# Fitting a helical minibinder to a VRR-NUC domain

How do you cover a greasy patch of protein without leaving the polar groups around it stranded? That is the problem posed by this site on a VRR-NUC domain-containing protein. Its strands offer aromatic and aliphatic side chains, with a helix on one side and, on the other, a loop rich in aromatic rings and exposed backbone.

The target sequence: MAAEKNFENRVKAYLKSKGVWYIKYWGGARFTKSGIPDLLACVNGKFVAIELKAPNGKPSELQLYTIEQIKKAGGKAFVLYPKDFNKFKEWMEHEM

The starting binder, 80 residues long: SEKEEAEFLAFIATQIMRTVMAGKDFDSKSTVKKLISSFEKKGVSKEFMKEAFENFKATFRANGKKEGEKLAEKLLEELS

Backbone model:
């Protein structure tokens, strides 16, 4: 529980440091389990949706389905674990 | 169904974000109306769409993104 929030804060700090336009998706009571990824970002004119997980977390079937639908709609979407954060940052540097 | 609702949410999130990134409004109200009709035919209710647009509006507001909030407002207007 706390590990996922700590990772979220690290990712947000990184995005802020690079001036990336993003929002944290807020599901409210109705959409808490909507499958929409946690962070919705604009990276060099591309929509990038990021589902954050603690090291032991697993995405739900609905989260995976929603990620695939975002890709079909023309966006980029994926699950991000702390172990892959450095690779994510390298990827971002190439996309920016 | 849950999957059709998720498809709607994914599509609308993608379109809102792409429109915000372009620094523009939606190209035409007819495009928005066609989108609404298409998902209505797939079984996604206008009530669900309204709630989703309100949720995106609240999300943009909470993040301090006025341009996104305004786009969500226009989507709500097209439902009414």
């Amino acid at each position: 529980m706390a590990a996922e929030k700590n990772f979220e804060n690290r990712v947000k700090a990184y995005l802020k440091s690079k001036g990336v336009w993003y929002i944290k998706y807020w599901g409210g009571a109705r959409f808490t389990k909507s499958g929409i990824p946690d962070l919705l970002a604009c990276v060099n004119g591309k929509f990038v949706a990021i589902e954050l997980k603690a090291p032991n977390g697993k995405p739900s079937e609905l989260q995976l389905y929603t990620i695939e639908q975002i890709k079909k709609a023309g966006g980029k979407a994926f699950v991000l674990y702390p172990k892959d954060f450095n690779k994510f940052k390298e990827w971002m540097e190439h996309e920016m | 169904s849950e999957k059709e609702e998720a498809e709607f949410l994914a599509f609308i999130a993608t379109q809102i974000m792409r429109t915000v990134m372009a620094g523009k409004d939606f190209d035409s109200k007819s495009t928005v109306k066609k989108l609404i009709s298409s998902f209505e035919k797939k079984g996604v209710s206008k009530e669900f769409m309204k709630e989703a647009f309100e949720n995106f509006k609240a999300t943009f507001r909470a993040n301090g993104k006025k341009e996104g909030e305004k786009l969500a407002e226009k989507l709500l207007e097209e439902l009414s």

Binder helix 1 runs across the target's helix and strands, while binder helix 3 follows the loop. Every structure here is modeled, and every verdict on binding is a prediction drawn from such models, with nothing measured. Each variant is built on and compared with the working design, the best one so far. Substituted residues always belong to the binder.

## Helix 1 against the strands and loops

What does isoleucine in place of Val20 do? The variant ranks better and becomes the working design. Both side chains rest against the target's Trp21, so the partner is unchanged. Isoleucine keeps valine's branched shape and adds a carbon, which plausibly covers the indole ring more fully.

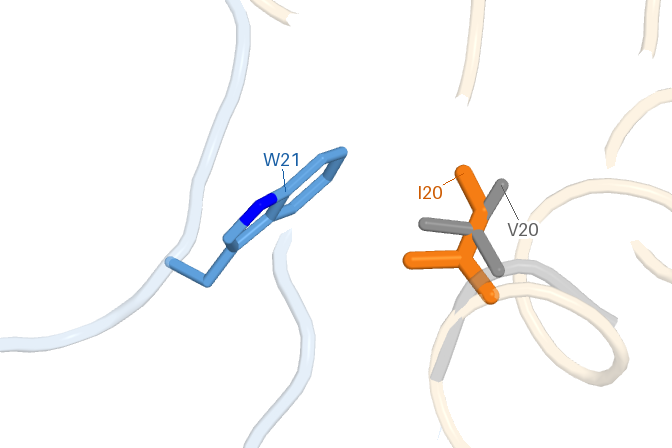
Isoleucine in place of Val20 beside target Trp21, with the old side chain gray, the new one orange and target residues blue. Only one of the repeated predictions is pictured each time, with dashes for its possible hydrogen bonds; only those that persist from model to model count as bonds in the text.

How does methionine in place of Ala13 fare? The ranking hardly moves, and Ala13 stays. Alanine only grazes the target's Phe47, whereas methionine reaches both Phe47 and Leu40. There seems to be room for a flexible hydrophobic chain, but filling it brings no clear reward.

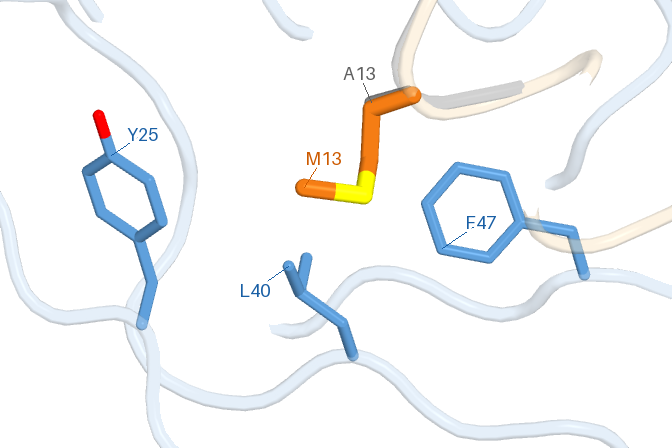
Methionine in place of Ala13, with target Tyr25, Leu40 and Phe47.

And phenylalanine in place of Leu9? Predicted affinity is lower, so leucine remains. The ring keeps leucine's contacts with target Phe31 and Ile36 and adds Ser34. Over on helix 3, however, binder Phe48 loses target Arg30 and binder Ala52 loses Phe31. The larger side chain may disturb how the two helices share this loop.

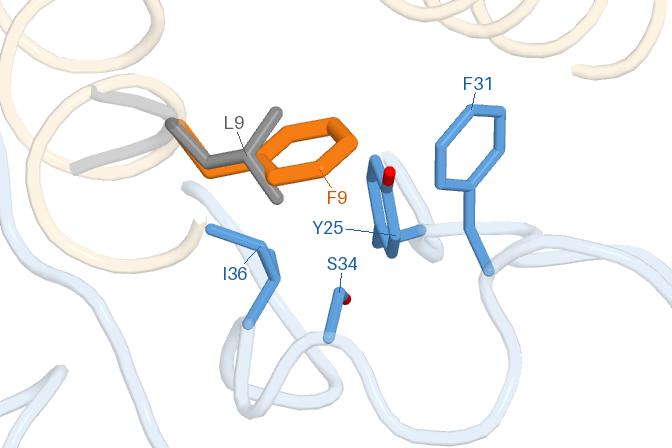
Phenylalanine in place of Leu9, with target Tyr25, Phe31, Ser34 and Ile36.

## Along helices 1 and 3

What happens with arginine in place of Glu7, methionine in place of Glu51 and phenylalanine in place of Asn55? The variant ranks far worse and is dropped. Arg7 still lies against target Gln69, but Met51 cannot keep the salt bridge to target Arg30. Phe55 covers the loop while giving up asparagine's hydrogen bonds to target Tyr25 and the backbone of Trp26 and Gly27. Binder Thr59 loses its backbone bond too. Covering polar groups without pairing them is a likely cost, though the blame cannot be divided among the substitutions.

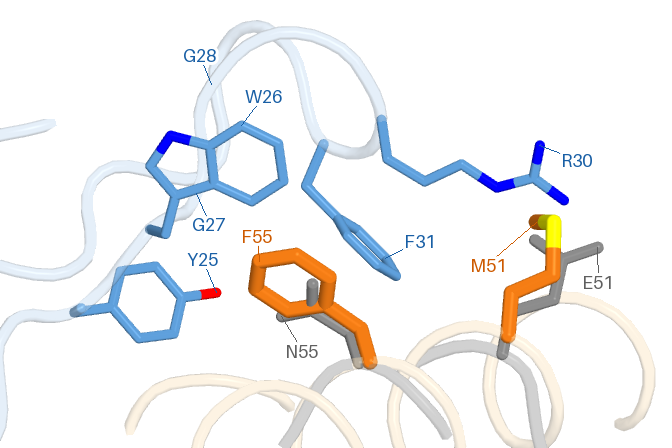
Phenylalanine in place of Asn55 and methionine in place of Glu51, with the target loop from Tyr25 to Phe31.

Does isoleucine in place of Phe11 matter? By the model, binding is about as likely as before, and Phe11 is retained. The ring leans on Lys72 and Ala73 of the target helix, while isoleucine just brushes Ala73. That packing apparently contributes little.

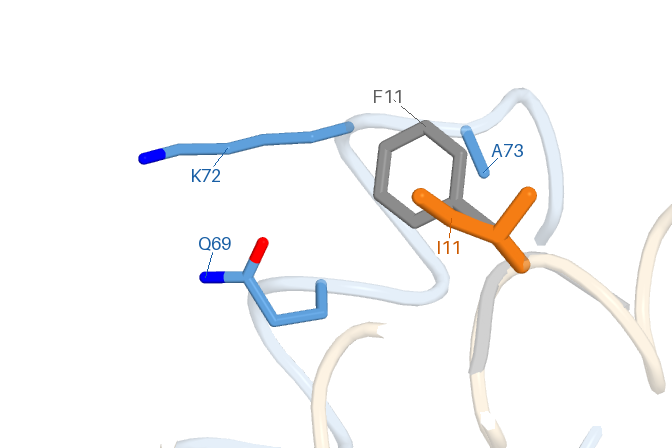
Isoleucine in place of Phe11, with target Gln69, Lys72 and Ala73.

What about arginine in place of Lys3, lysine in place of Ala13 and glutamine in place of Glu51? This combination is computed to be strongly unfavorable and is discarded. The model cannot place the binder with confidence, so there are no new contacts to read. In the working design, Lys3 lies on target Tyr65, Ala13 sits near target Phe47, and Glu51 pairs with target Arg30. A charge in the hydrophobic patch and a neutralized salt bridge are both plausible liabilities.

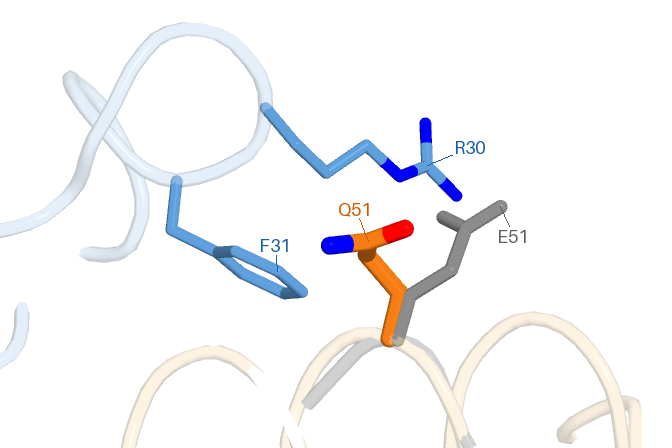
Glutamine in place of Glu51, laid onto the earlier design's pose, with target Arg30 and Phe31.

How does isoleucine in place of Leu9 compare? It ranks worse, and Leu9 stays. Both isomers touch target Phe31 and Ile36, so the contacts do not explain the drop. Isoleucine branches closer to the backbone, which may suit the helix or this niche less well. Together with the phenylalanine result, it suggests that shape matters here as well as hydrophobicity.

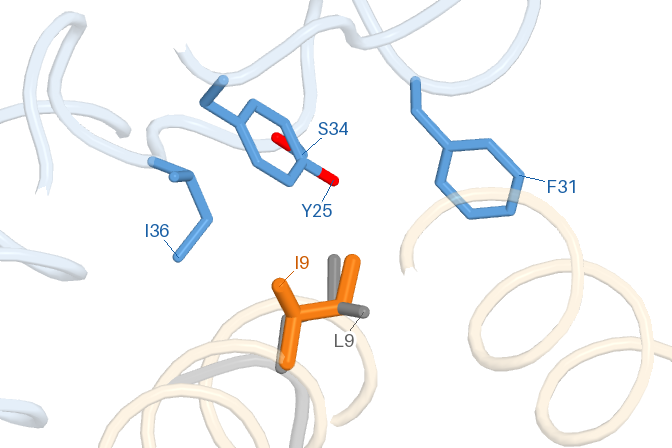
Isoleucine in place of Leu9, with target Tyr25, Phe31, Ser34 and Ile36.

What comes of histidine in place of Ala6, tryptophan in place of Ala10 and tryptophan in place of Phe56? Predicted affinity falls sharply, and none is kept. His6 adds hydrogen bonds to target Thr66 and the Ser34 backbone, and Trp56 reaches beyond target Tyr25 to Leu40. But Trp10 keeps only Gln69, losing alanine's contact with target Ile70. Binder Glu2, Lys3 and Glu7 all lose their hold on the target helix. The added bulk may prop helix 1 away from the surface, though no substitution is tested alone.

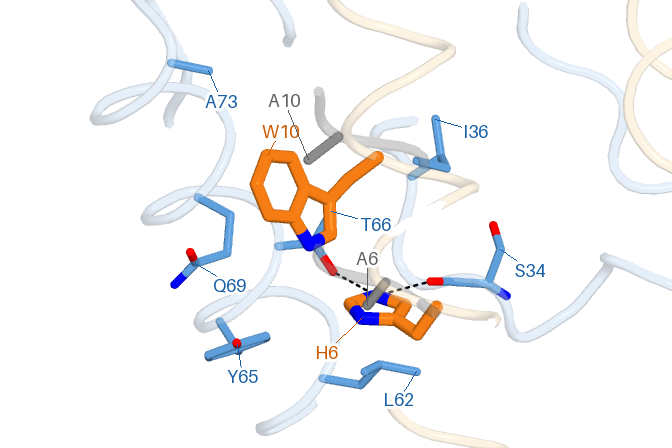
Tryptophan in place of Ala10 and histidine in place of Ala6, with target Ser34, Ile36, Leu62, Tyr65, Thr66, Gln69 and Ala73.

## Around the target's Trp21 and Phe47

What is the effect of tyrosine in place of Met17? The variant is much less likely to bind, by the model, so methionine remains. Met17 nestles among target Trp21, Leu40, Ala41 and Phe47. Tyrosine trades Ala41 for Ile23, and its neighbors shift: binder Ile20 leaves Trp21, and binder Met21 leaves target Gly45 and Lys46. A rigid ring with a polar tip probably cannot follow this hollow as methionine does.

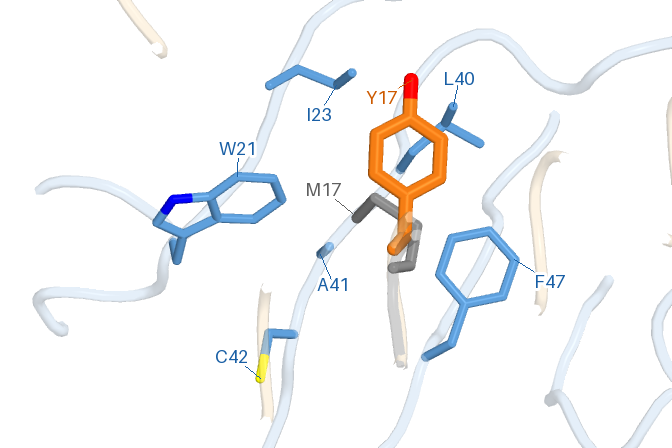
Tyrosine in place of Met17, with target Trp21, Ile23, Leu40, Ala41, Cys42 and Phe47.

How does the binder respond to glutamate in place of Phe48, tryptophan in place of Asn55 and arginine in place of Phe60? It ranks far worse, and the working design stands. No reliable pose emerges, so any explanation rests on the old contacts. Phe48 lies against target Arg30 and Phe31, Phe60 covers target Trp21 and Ile23, and Asn55 hydrogen-bonds to the loop. The variant turns two hydrophobic contacts into charges and puts a bulky ring at a polar position, any of which could hurt.

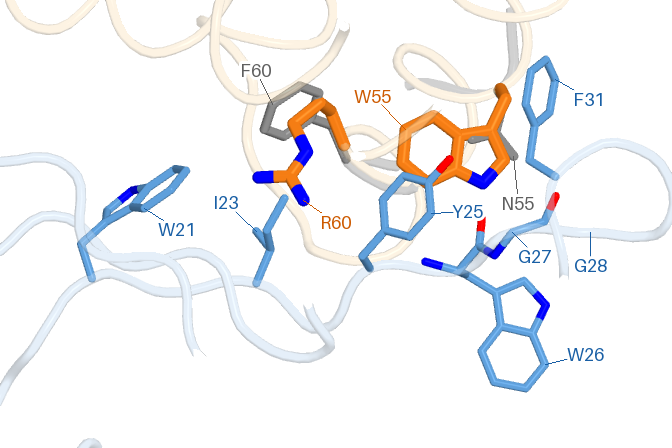
Tryptophan in place of Asn55 and arginine in place of Phe60, laid onto the earlier design's pose, with target Trp21, Ile23 and the loop from Tyr25 to Phe31.

What does alanine in place of Met21 bring? Predicted affinity is higher, and Ala21 joins Ile20 in the working design. Alanine gives up target Phe47 but still meets Cys42, Gly45 and Lys46, and binder Ile20 now reaches Cys42 as well. The short side chain may let helix 1 settle more comfortably against this turn.

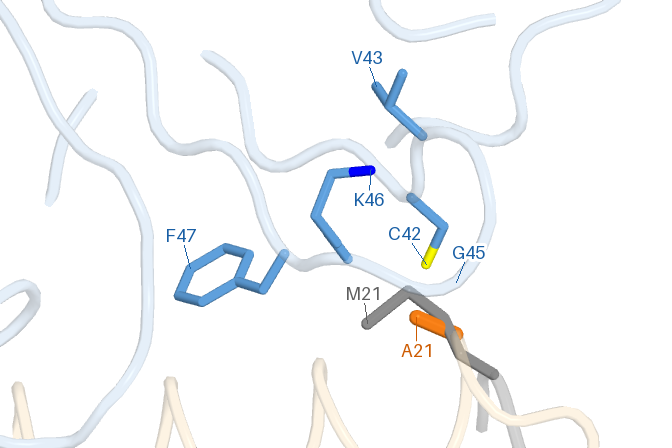
Alanine in place of Met21, with target Cys42, Val43, Gly45, Lys46 and Phe47.

## The polar rim

Does aspartate in place of Glu51 change anything? The variant ranks about level, and glutamate stays. The shorter acid preserves both the salt bridge to target Arg30 and the contact with Phe31. Arginine's long, flexible side chain can presumably meet either carboxylate.

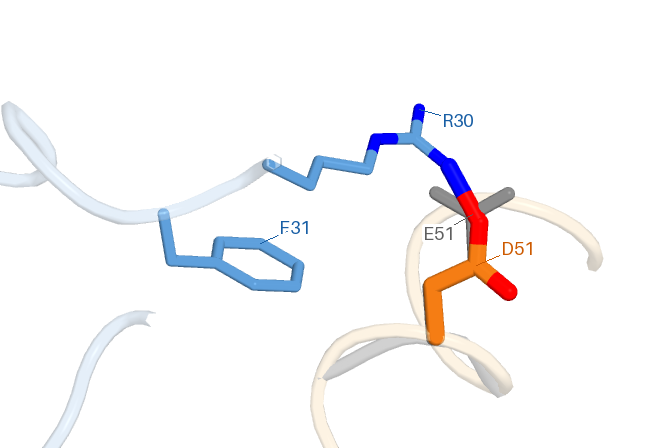
Aspartate in place of Glu51, with target Arg30 and Phe31.

What about valine in place of Glu7? Predicted affinity is essentially unchanged, so it is not adopted. Valine keeps target Gln69 and adds Tyr65, while binder Ala6 and Phe11 lose some contact with the same target helix. The shifts may cancel, and the charge here appears dispensable.

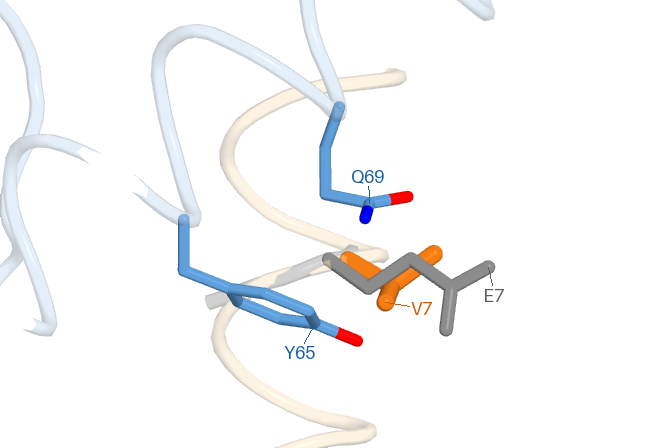
Valine in place of Glu7, with target Tyr65 and Gln69.

How does valine in place of Thr59 fare? It is computed to be roughly neutral, and Thr59 stays for now. Threonine touches target Tyr25 and hydrogen-bonds to the Trp26 backbone. Valine, similar in shape but without the hydroxyl, lies against both residues. Hydrophobic contact may offset the lost bond.

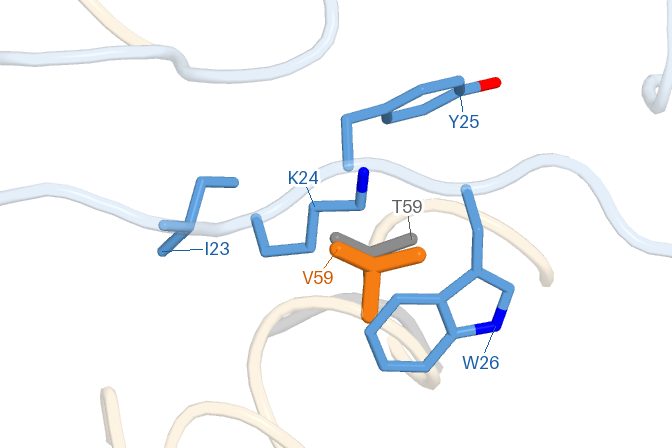
Valine in place of Thr59, with target Ile23, Lys24, Tyr25 and Trp26.

And lysine in place of Ala22? The ranking holds steady, as does the working design. Alanine scarcely reaches target Gly45, while lysine hydrogen-bonds to its backbone. Meanwhile, binder Arg18 loses its bond to the target's Ala73 backbone and its contact with Gly74, so this may be an even trade.

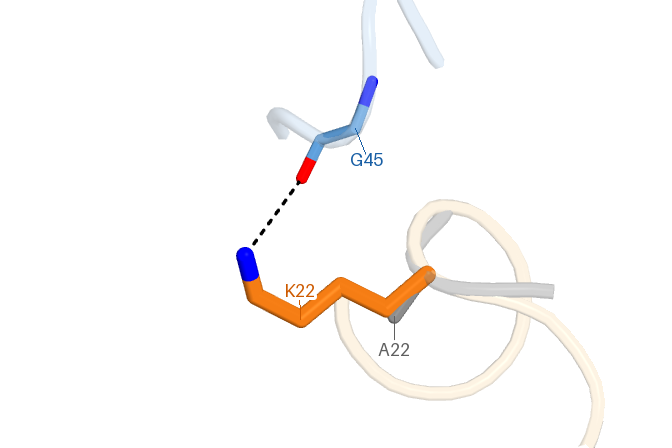
Lysine in place of Ala22, with target Gly45.

## The target loop from Tyr25 to Phe31

What follows from arginine in place of Lys3, valine in place of Ile20 and serine in place of Asn55? The variant is less likely to bind, by the model, and is set aside. Arg3 keeps target Tyr65. Val20 undoes an earlier gain, retaining target Trp21 but losing Cys42. Ser55 still hydrogen-bonds to target Tyr25 but no longer to the Trp26 and Gly27 backbone. Either shortened side chain could account for the decline.

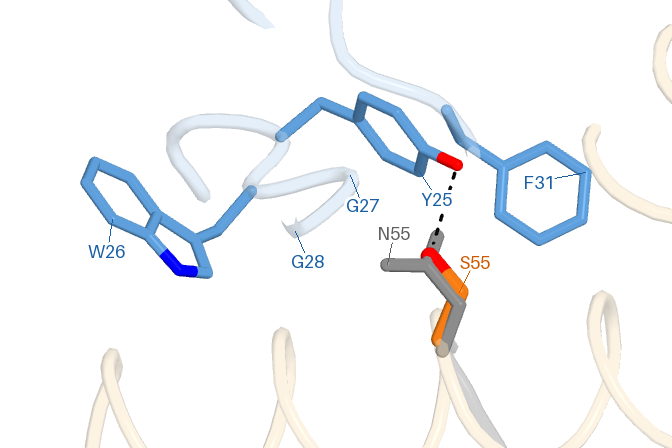
Serine in place of Asn55, with target Tyr25, Trp26, Gly27, Gly28 and Phe31.

What do aspartate in place of Glu5, lysine in place of Ala22 and valine in place of Thr59 do together? The variant ranks better, and all three enter the working design. Glu5 hardly reaches target Arg30, but Asp5 forms a salt bridge with it. Lys22 only skims target Gly45 this time, Val59 rests on target Trp26, and binder Asn55 gains a bond to the target's Gly28 backbone. Since Lys22 and Val59 are each neutral alone, the salt bridge is a tempting explanation. Asp5 is never tested by itself, though, and the gain may need the combination.

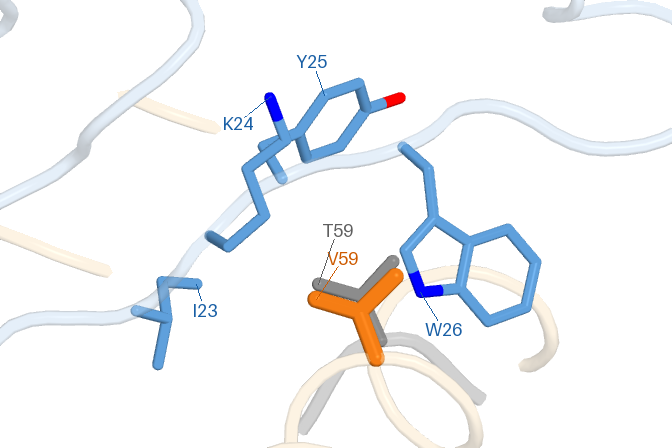
Valine in place of Thr59, with target Ile23, Lys24, Tyr25 and Trp26.

What does lysine in place of Asn55 do? Predicted affinity stays about the same, and asparagine is kept. Lysine loses the hydrogen bond to target Tyr25 but stretches along the loop, bonding to the backbone of Trp26 and Gly27 where asparagine uses Trp26 and Gly28. Pairing with this backbone may matter more than which side chain does it.

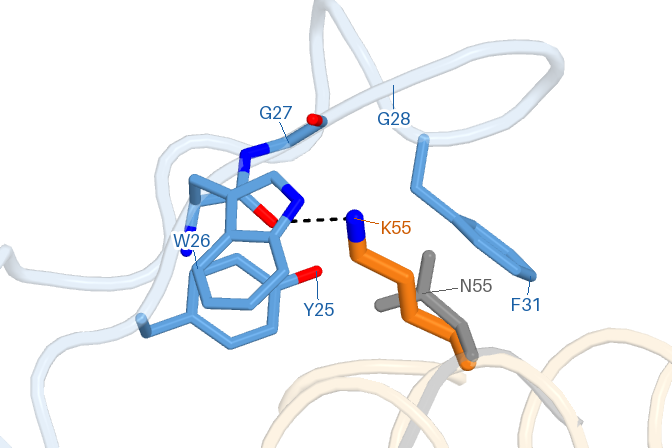
Lysine in place of Asn55, with target Tyr25, Trp26, Gly27, Gly28 and Phe31.

## What this target asks of a binder

The best design overall carries Asp5, Ile20, Ala21, Lys22 and Val59. It ranks far better than the start, and its interface is predicted with confidence.

Its sequence: SEKEDAEFLAFIATQIMRTIAKGKDFDSKSTVKKLISSFEKKGVSKEFMKEAFENFKAVFRANGKKEGEKLAEKLLEELS

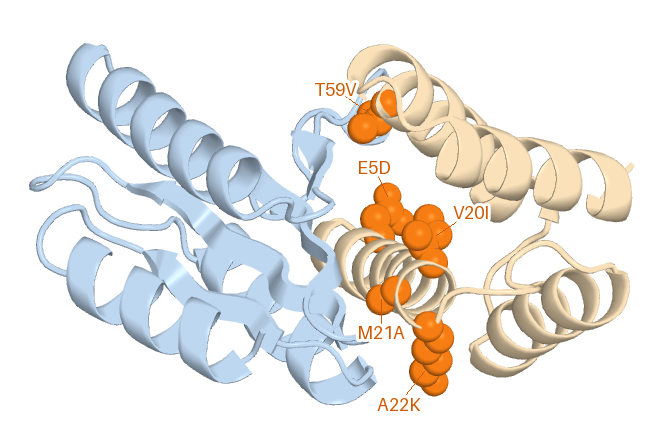
The final complex, with the target pale blue, the binder pale orange and side chains that differ from the start as orange spheres.

On helix 1, the predictions favor well-fitted aliphatic side chains: flexible Met17 in the hollow by target Leu40 and Phe47, Ile20 on target Trp21, small Ala21 against the Gly45 turn, and Leu9 between target Phe31 and Ile36. Binder positions 7 and 11 look more forgiving, and position 13 tolerates methionine.

At the target loop, they favor polar partners: a side chain at binder position 55 that hydrogen-bonds to the backbone, and acids near target Arg30, at position 51 and possibly position 5. Binder Phe48 and Phe60 cover aromatic patches and seem worth keeping, although they are only replaced in combination.

The predictions argue against phenylalanine or isoleucine at binder position 9 and tyrosine at 17. With less certainty, because the evidence comes from combined substitutions, they also discourage bulk at 6 and 10, rings at 55, loss of the acid at 51, and charges on the hydrophobic face.